Antibody Fv variants against a Rhodospirillales hemerythrin-like protein

The target is a putative hemerythrin-like metal-binding protein from Rhodospirillales: MTMIDWNPDFELGDDLIDSQHRQLLDLANFLIDAVDQHKEEQILKQAFDALLLYTQQHFKDEELLFEQRGCSKLEEHRKQHHVLEGEVRALWREDLLGFVDEMGQTLETWVLNRLIPHMTGEDQEAHVACRYI

Starting Fv (numbering runs sequentially along each chain; H: marks the heavy chain, L: the light chain, and target residues have no prefix): VH: EVKLQESGAELVKPGASVKLSCKASGYTITSHQLDWVKQRPGQGLEWIGNIYPKSNKLNYNEKFKNKATLTVDTSSSTAYMQLSSLTSDDSAVYYCARLGVTGSDDDSEYDGFWGQGTSVTVSS VL: DIVMTQSQKFMSTSVGDRVSITCKASQNVRPFLSWYQQKPGKSPKPLIYWADRRYTGVPDRFTGSRSGTDFTLTISNVQSEDLADYFCEQDYSLPITFGAGTKLELK

Computed backbone of the complex, before any changes:
């Protein structure tokens, strides 16, 4: 089973960020299902664009929150975001140019191995290292 | 050590065709995309299209799809661009390049490398 | 086609100054924007990719930034070797498109 259920342990305690994590998980599960069902390439590209846009906005909002809370891991977390952004931008360009066969599976692998572990593990670790709650 | 060596300057008449070459060395030509870019003074840079030699996949800017034909000869590590039905608007410097980095800043195989440019002059 | 507008065609500066070159996309390109440097008689050289990441070997005095569809290349402590044309490029959507360029001149 590749679908990922929401776990209350994923919550950081901020209404906006937790809602964004929930929406990112919903987008990730939509993509996983679209790949598993062999959906049309246009549907996969729409899911990709939505995930990319929402991820970028979420990373900005999360960094602002961590800054406002005086989180000691803010700069490490910014580094993690820059790496993830670089990875997904590279996937976008390869898809745009048509250079990768089975981009759906490649993107699904990135979501499962990079984005989800960041959201469900690394964000929680950084959140607990904040000066203000 | 990565090098893109372009062919020499061309002076041609309107209505003619020209075939420009771009010889790759220091890497395996089938491992990377190769782009072509037009530069005229005052108009900046225009992307013509690219080719991925491993699969022969092509992308053309719609503006150039009836002007340019991209090919590659992997045995000679040489890419070609043919420009047809030349007019004075085709007078420019043409670059072959490996555009865009698609990985980390530590992945030098994907650094943008440009040839030296080929000047094409269309004169009546 | 996405239009990349560099409204400043020329900029004059002095060694040691800080300059900012702007590029505006006609649509949201996310951060899929690159900056290139081109010296007279030379081919373009990549400086920045994905709005704010430097290619290997590019000096720290070159920085990129983004605010929505507005992108900025900032050169701090300008050196004489920085006299060049500077172009932005988007690769979010085909066709790949470039700005018209900004020429940096030394007083």
């Amino acid at each position: 089973m590749t679908m990922i259920d929401w776990n209350p342990d994923f919550e950081l305690g901020d209404d906006l960020i937790d809602s964004q994590h929930r929406q990112l998980l919903d987008l990730a599960n939509f993509l996983i299902d679209a790949v598993d069902q062999h959906k049309e390439e246009q549907i996969l590209k729409q899911a990709f664009d939505a995930l990319l846009l929402y991820t970028q906005q979420h990373f900005k909002d999360e960094e602002l929150l961590f800054e406002q809370r005086g989180c000691s891991k803010l700069e490490e977390h910014r580094k993690q975001h820059h790496v993830l952004e670089g990875e997904v931008r590279a996937l976008w360009r390869e898809d745009l140019l048509g250079f990768v066969d089975e981009m759906g599976q490649t993107l699904e692998t990135w979501v499962l191995n990079r984005l989800i572990p960041h959201m469900t593990g690394e964000d929680q670790e950084a959140h607990v290292a904040c000066r203000y709650i | 050590e990565v090098k893109l060596q372009e062919s020499g300057a061309e002076l041609v008449k309107p209505g003619a065709s020209v075939k420009l070459s771009c010889k790759a060395s220091g890497y395996t030509i089938t491992s990377h995309q190769l782009d072509w870019v037009k530069q005229r003074p005052g108009q900046g840079l225009e992307w013509i299209g690219n080719i991925y030699p491993k699969s022969n996949k092509l992308n053309y800017n719609e503006k150039f799809k009836n002007k340019a034909t991209l090919t590659v000869d992997t045995s000679s590590s040489t890419a070609y661009m043919q420009l047809s039905s030349l007019t004075s608007d085709d007078s420019a410097v043409y670059y072959c390049a490996r555009l865009g980095v698609t990985g980390s800043d530590d992945d030098s195989e994907y650094d943008g490398f440009w040839g030296q440019g080929t000047s094409v002059t269309v004169s009546s | 086609d996405i239009v990349m507008t560099q409204s400043q065609k020329f900029m004059s500066t002095s060694v040691g100054d800080r300059v900012s070159i702007t590029c505006k996309a006609s649509q949201n390109v996310r951060p899929f924007l690159s900056w290139y440097q081109q010296k007279p008689g030379k081919s373009p050289k990549p400086l920045i990719y994905w709005a704010d990441r430097r290619y290997t070997g590019v000096p720290d005095r070159f920085t990129g930034s983004r605010s929505g569809t507005d992108f900025t290349l900032t050169i701090s402590n300008v050196q004489s070797e920085d006299l060049a044309d500077y172009f932005c490029e988007q690769d979010y959507s085909l066709p790949i498109t470039f700005g018209a360029g900004t020429k940096l001149e030394l007083k």

Every structure and outcome here is a prediction model's view of the interface, not a laboratory measurement.

Once H:Thr102→Ser/L:Arg53→Ser is in the sequence, affinity is predicted to be lower. In the starting Fv, H:Thr102 in CDR-H3 only grazes Ala90, and L:Arg53 in CDR-L2 only grazes His82. Such faint contacts do not explain the loss, and the variant has no reliable pose. The starting Fv remains the parent sequence.

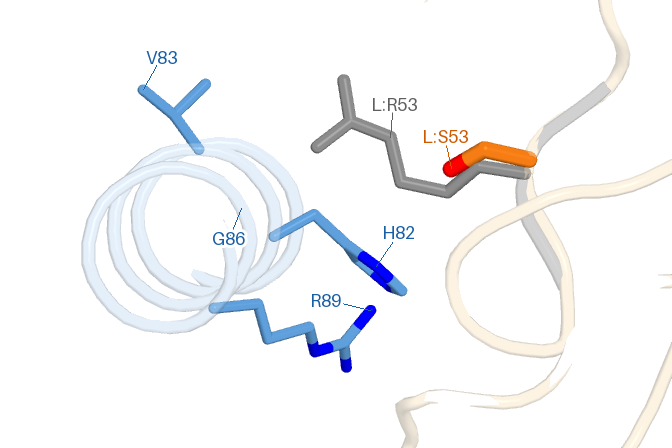
L:Arg53→Ser is overlaid on the parent pose, with the old side chain gray, the new one orange, and target residues His82, Val83, Gly86 and Arg89 blue. Here and below, any dashes link polar atoms that lie close in one sampled model; a bond that most other predictions lack is treated as absent in the text.

As a variant of the parent sequence, H:Asn50→Arg/H:Tyr52→Ile is a weaker predicted binder. In CDR-H2, H:Asn50 brushes Leu97 and Phe99, and H:Tyr52 rests against Phe99. The new contacts are uncertain, but a long, charged arginine may suit this hydrophobic patch poorly. Neither substitution is kept.

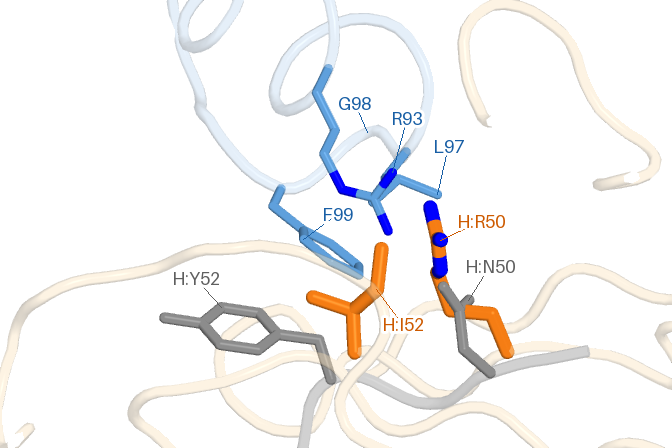
H:Asn50→Arg/H:Tyr52→Ile is overlaid on the parent pose near Leu97, Gly98 and Phe99.

What H:Lys57→Arg/L:Pro31→Arg/L:Asp52→Val does is reduce predicted binding. In the parent, H:Lys57 in CDR-H2 forms a salt bridge with Asp101 and hydrogen-bonds to the Gly98 backbone. L:Pro31 in CDR-L1 lies against Gln56 and Arg89, while L:Asp52 in CDR-L2 has no stable contact. An arginine beside Arg89 could be repelled, but the variant cannot be placed well enough to tell, and it is dropped.

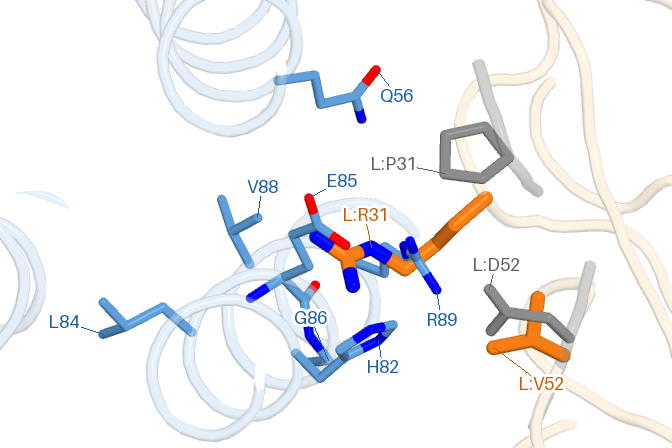
L:Pro31→Arg/L:Asp52→Val is overlaid on the parent pose near Gln56, Glu85 and Arg89.

Modelled engagement of the target by the H:Thr102→His/L:Arg30→His variant wanes. H:Thr102 has little contact to lose, but L:Arg30 in CDR-L1 pairs with Asp49 and leans on Leu53. Histidine is shorter and mostly neutral, so it probably cannot maintain that salt bridge. No dependable pose emerges, and the parent stands.

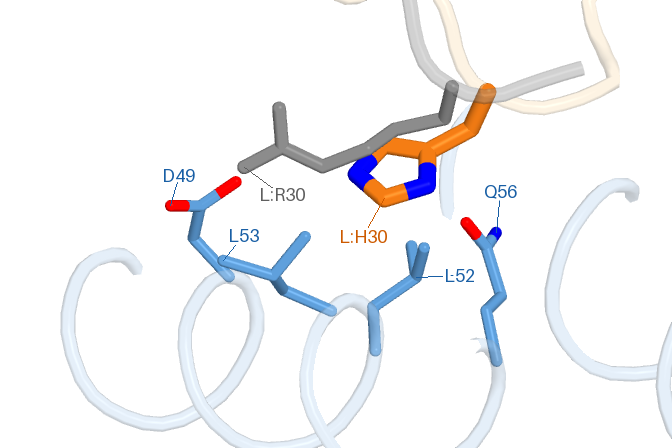
L:Arg30→His is overlaid on the parent pose near Asp49 and Leu53.

Relative to the parent sequence, H:Tyr52→Asn/H:Asn59→Asp strengthens the predicted association. The smaller H:Asn52 still sits against Phe99. Further along CDR-H2, H:Asp59 gives up the asparagine's hydrogen bond to the Leu97 backbone and only skims Leu97 and Phe99. These contacts do not account for the gain. Both substitutions enter the parent sequence.

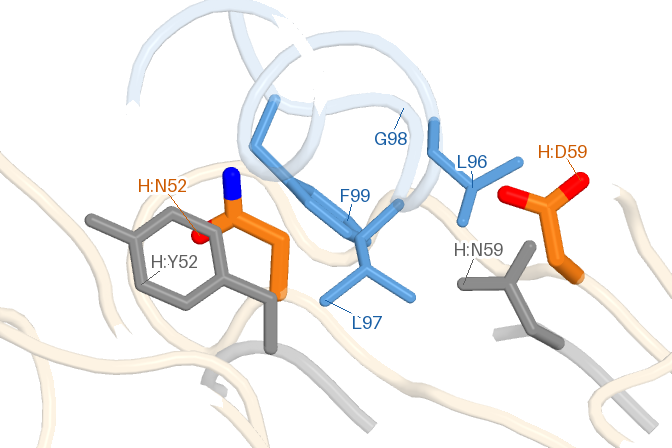
H:Tyr52→Asn/H:Asn59→Asp is shown with Leu97, Gly98 and Phe99.

With H:Gly100→Leu/L:Tyr92→Phe in the sequence, affinity is expected to be much lower. H:Gly100 in CDR-H3 scarcely reaches Arg93. L:Tyr92 in CDR-L3 hydrogen-bonds to Asp49 and meets Trp92 through both packing and a backbone hydrogen bond. Phenylalanine lacks the hydroxyl that Asp49 would need, which may matter, although the pose is uncertain and the leucine's effect cannot be separated. The variant is set aside.

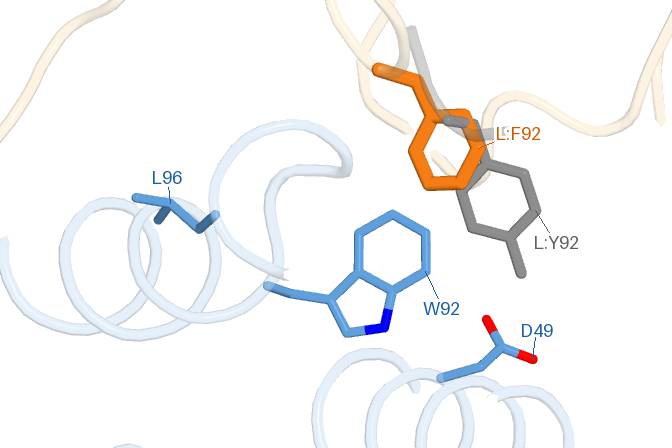
L:Tyr92→Phe is shown with Asp49, Trp92 and Leu96.

As a variant of the parent, H:Asn52→Tyr/L:Arg30→Tyr is predicted to be a far weaker binder. It restores the original tyrosine beside Phe99 and removes the positive charge facing Asp49. Losing that salt bridge is a plausible cause, but the reversion may contribute, and the new contacts are unresolved. The parent is unchanged.

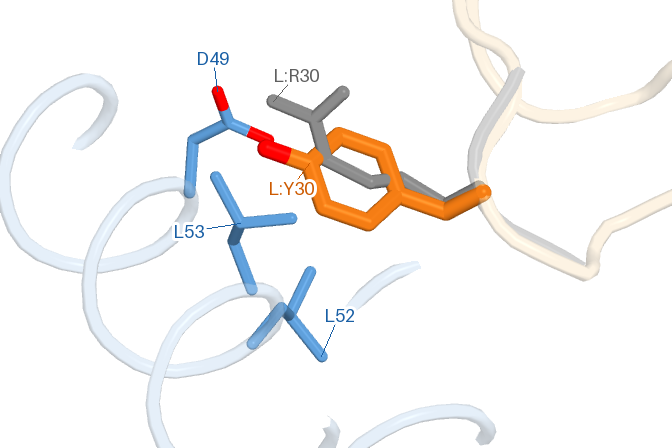
L:Arg30→Tyr is overlaid on the parent pose near Asp49, Leu52 and Leu53.

The effect of L:Arg30→Tyr/L:Trp50→Leu is to reduce computed binding sharply. Asp49 again loses its charged partner, and in CDR-L2 a leucine replaces the broad indole that covers Gly86 and Arg89. A glycine leaves a shallow spot on a helix, which a flat ring may fill better than a branched side chain. The variant has no settled pose and is not kept.

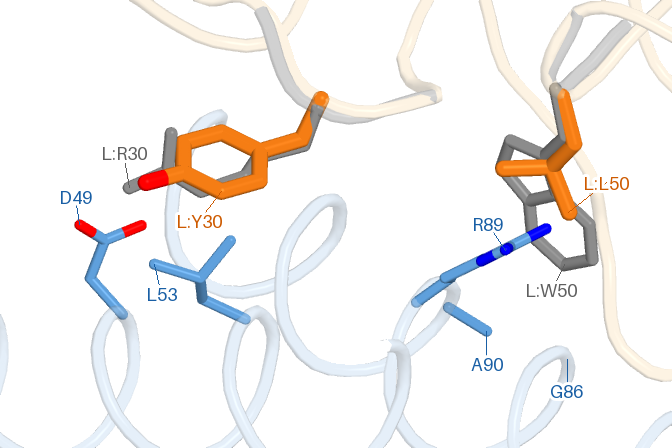
L:Arg30→Tyr/L:Trp50→Leu is overlaid on the parent pose near Asp49, Leu53, Gly86 and Arg89.

Predicted engagement by the L:Asp91→Asn/L:Tyr92→Phe/L:Ser93→Gly variant falls steeply. In the parent's CDR-L3, L:Asp91 forms a salt bridge with Arg93, L:Tyr92 bonds to Asp49, and L:Ser93 lightly touches Leu96. The substitutions remove the charge and the tyrosine hydroxyl, and glycine may loosen the loop. Any of these could contribute, and no trustworthy pose distinguishes them. All are discarded.

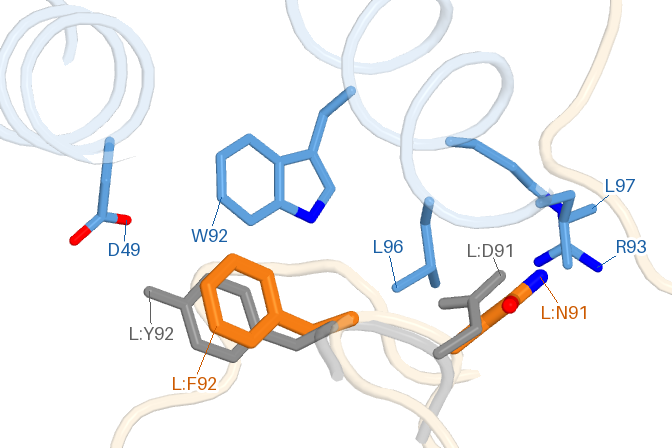
L:Asp91→Asn/L:Tyr92→Phe is overlaid on the parent pose near Asp49, Trp92 and Arg93.

Relative to the parent, H:Ser55→Leu/L:Pro31→His/L:Leu94→Ser strengthens the modelled association. Where L:Pro31 lay against Arg89, L:His31 lies against Leu52, Leu53 and Gln56. L:Ser94 in CDR-L3 keeps the contact with Leu96, and H:55 in CDR-H2 has no lasting contact with either side chain. Elsewhere, L:Arg53 gains contact with Lys60, while H:Leu99 loses a backbone hydrogen bond to Arg93. The histidine may help seat the light chain differently, though its effect is not isolated. This variant becomes the parent.

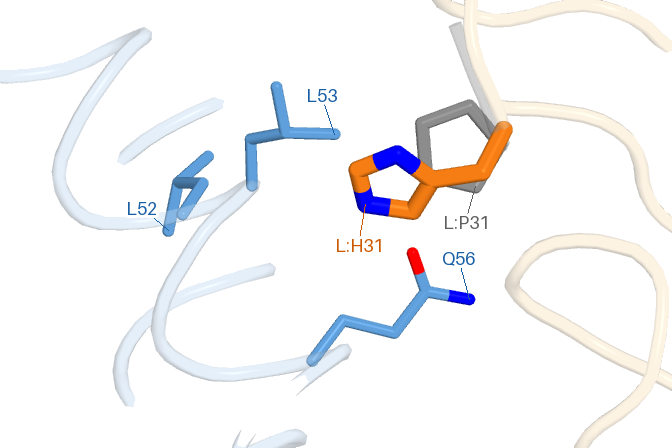
L:Pro31→His is shown near Leu52, Leu53 and Gln56, with the earlier binder overlaid on the variant's pose.

Once H:Asp35→Glu/L:Arg53→Ser/L:Ile96→Tyr is in place, predicted affinity is far lower. H:Asp35 in CDR-H1 forms a salt bridge with Arg93, which L:Ile96 in CDR-L3 just reaches. L:Arg53 now pairs with Glu63 and Glu85, something serine cannot do by charge. The larger glutamate and tyrosine may also crowd Arg93, but their placement is uncertain. The parent is retained.

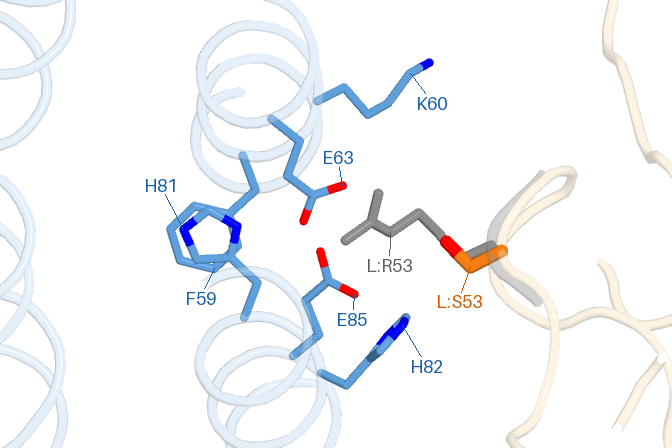
L:Arg53→Ser is overlaid on the parent pose near Lys60, Glu63 and Glu85.

The H:Leu99→Pro/L:His31→Lys variant is expected to be a much weaker binder than the parent. H:Leu99 makes only glancing contact with Arg89 and Arg93, but proline could distort CDR-H3. A flexible, charged lysine may also fit Leu52, Leu53 and Gln56 less well than the histidine ring. The variant yields no clear pose and is dropped.

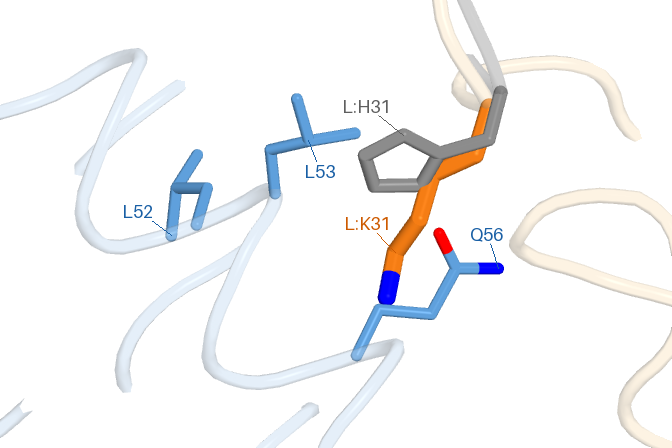
L:His31→Lys is overlaid on the parent pose near Leu52, Leu53 and Gln56.

What L:Ser34→Pro/L:Asp52→Gly does is cut predicted binding severely. In this parent, L:Ser34 in CDR-L1 hydrogen-bonds to Arg89, and L:Asp52 forms a salt bridge with Lys60. Both polar groups disappear, and proline and glycine could each disturb the local backbone. The resulting pose is unreliable, and neither substitution is carried forward.

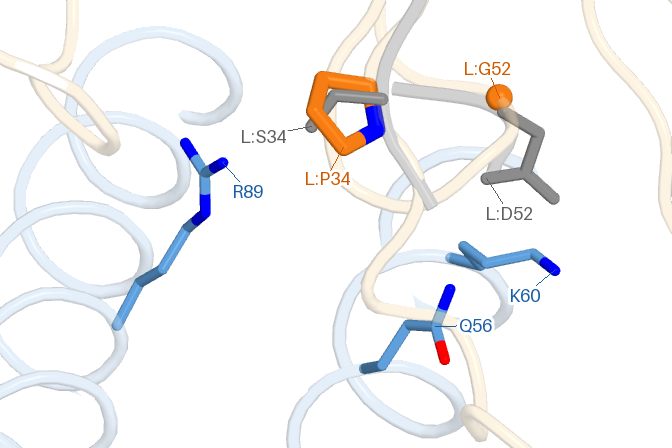
L:Ser34→Pro/L:Asp52→Gly is overlaid on the parent pose near Gln56, Lys60 and Arg89.

Computed engagement of the target by L:Arg30→Asn/L:Tyr49→Gly wanes greatly. L:Asn30 only grazes Asp49 and Leu53, with no salt bridge. The framework residue L:Tyr49 hydrogen-bonds to His82 and Glu85 and lies against them and Arg89, whereas glycine keeps just a faint contact with Arg89. Other contacts shift, with new hydrogen bonds from H:Gln33 to Arg93 and from L:Tyr92 to Asp49, but apparently do not compensate. The parent stands.

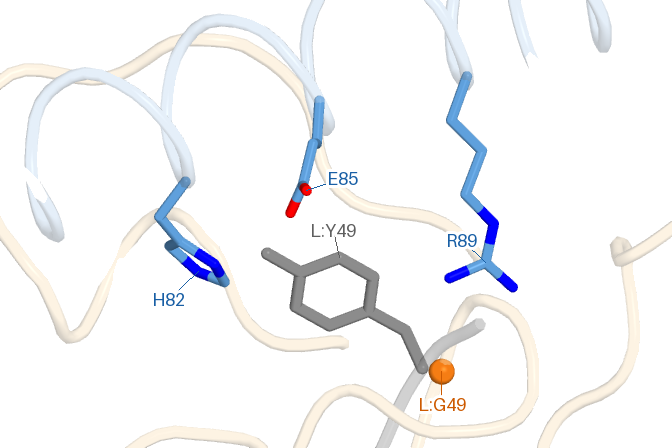
L:Tyr49→Gly is shown with His82, Glu85 and Arg89.

Compared with the parent sequence, H:Asp59→Asn/H:Gly100→Leu strengthens the predicted association. H:Asp59 simply rests on Leu97, whereas asparagine, whose amide can donate a hydrogen bond, binds the Leu97 backbone again and also meets Phe99. H:Leu100 spreads across Arg89, Ala90 and Arg93, a surface glycine hardly reached. H:Gln33 gains contact with Phe99, and H:Val101 gains a backbone hydrogen bond to Arg89 as L:Ser34 loses its bond there. Both substitutions are kept. The leucine's acceptance here suggests that L:Tyr92→Phe drove their earlier joint loss, although the parent has since changed.

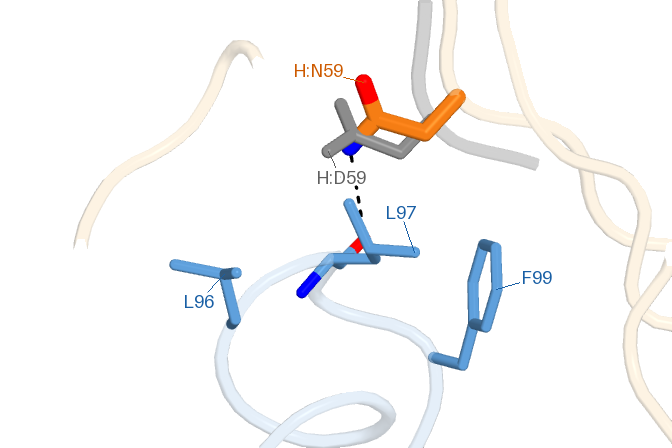
H:Asp59→Asn is shown with Leu96, Leu97 and Phe99.

Once H:Leu58→Ile/L:Phe32→Val is in the sequence, affinity is predicted to be higher. H:58 in CDR-H2 only skims Phe99 with either side chain. L:Phe32 in CDR-L1 presses on Leu52 and Trp92, while valine merely brushes Leu52. However, L:His31 gains a hydrogen bond to the Leu52 backbone, L:Trp50 reaches Thr55, and L:Tyr92 bonds to Asp49, although H:Lys57 loses a bond to the Phe99 backbone. The smaller valine may let its neighbours settle closer, but it is not tested alone. Both substitutions are kept.

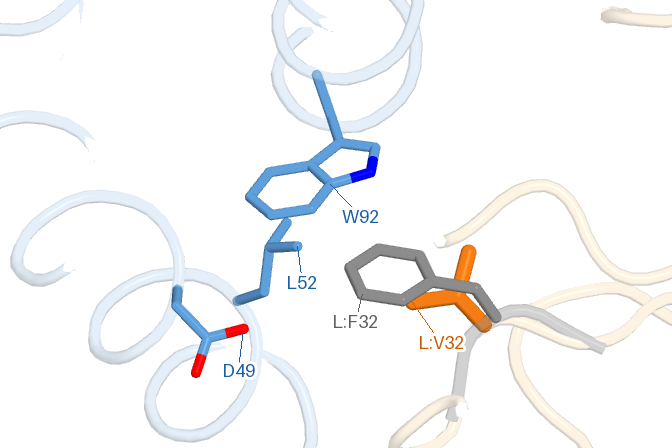
L:Phe32→Val is shown with Asp49, Leu52 and Trp92.

This variant is the best overall, with far better predicted binding than the starting Fv. It carries H:Tyr52→Asn/H:Ser55→Leu/H:Leu58→Ile/H:Gly100→Leu and L:Pro31→His/L:Phe32→Val/L:Leu94→Ser.

Final Fv: VH: EVKLQESGAELVKPGASVKLSCKASGYTITSHQLDWVKQRPGQGLEWIGNINPKLNKINYNEKFKNKATLTVDTSSSTAYMQLSSLTSDDSAVYYCARLLVTGSDDDSEYDGFWGQGTSVTVSS VL: DIVMTQSQKFMSTSVGDRVSITCKASQNVRHVLSWYQQKPGKSPKPLIYWADRRYTGVPDRFTGSRSGTDFTLTISNVQSEDLADYFCEQDYSSPITFGAGTKLELK

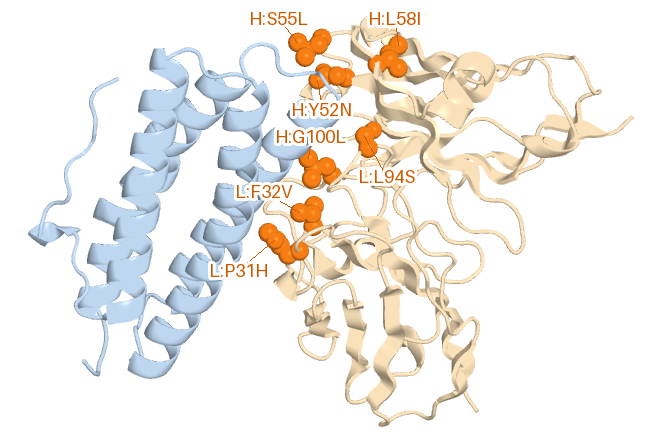
The whole final complex is shown with the target pale blue, the binder pale orange, and side chains that differ from the start as orange spheres.

Against this target, the predictions favor matched charges along the helices: L:Arg30 for Asp49, L:Arg53 for Glu63 and Glu85, L:Asp52 for Lys60, and H:Asp35 and L:Asp91 for Arg93. Between these they favor rings with polar groups: L:His31 at Leu52 and Gln56, L:Tyr49 at His82 and Glu85, L:Trp50 spanning Thr55 and Arg89, and L:Tyr92 at Asp49 and Trp92. On the heavy chain they favor leucine at H:100 over Ala90, and neutral amides at H:33, H:50, H:52 and H:59 around Leu97 and Phe99, backed by H:Trp47 and by H:Lys57 pairing with Asp101. Smaller side chains are accommodated at L:32 and L:94.

Since the substitutions always come in groups, preferences at single positions are inferences. With that limit, the predictions argue against replacing L:Arg30 or removing the other paired charges, losing the L:Tyr92 hydroxyl, shrinking L:Tyr49 or L:Trp50, placing long basic side chains at L:31 or H:50, and introducing proline at H:99 or L:34.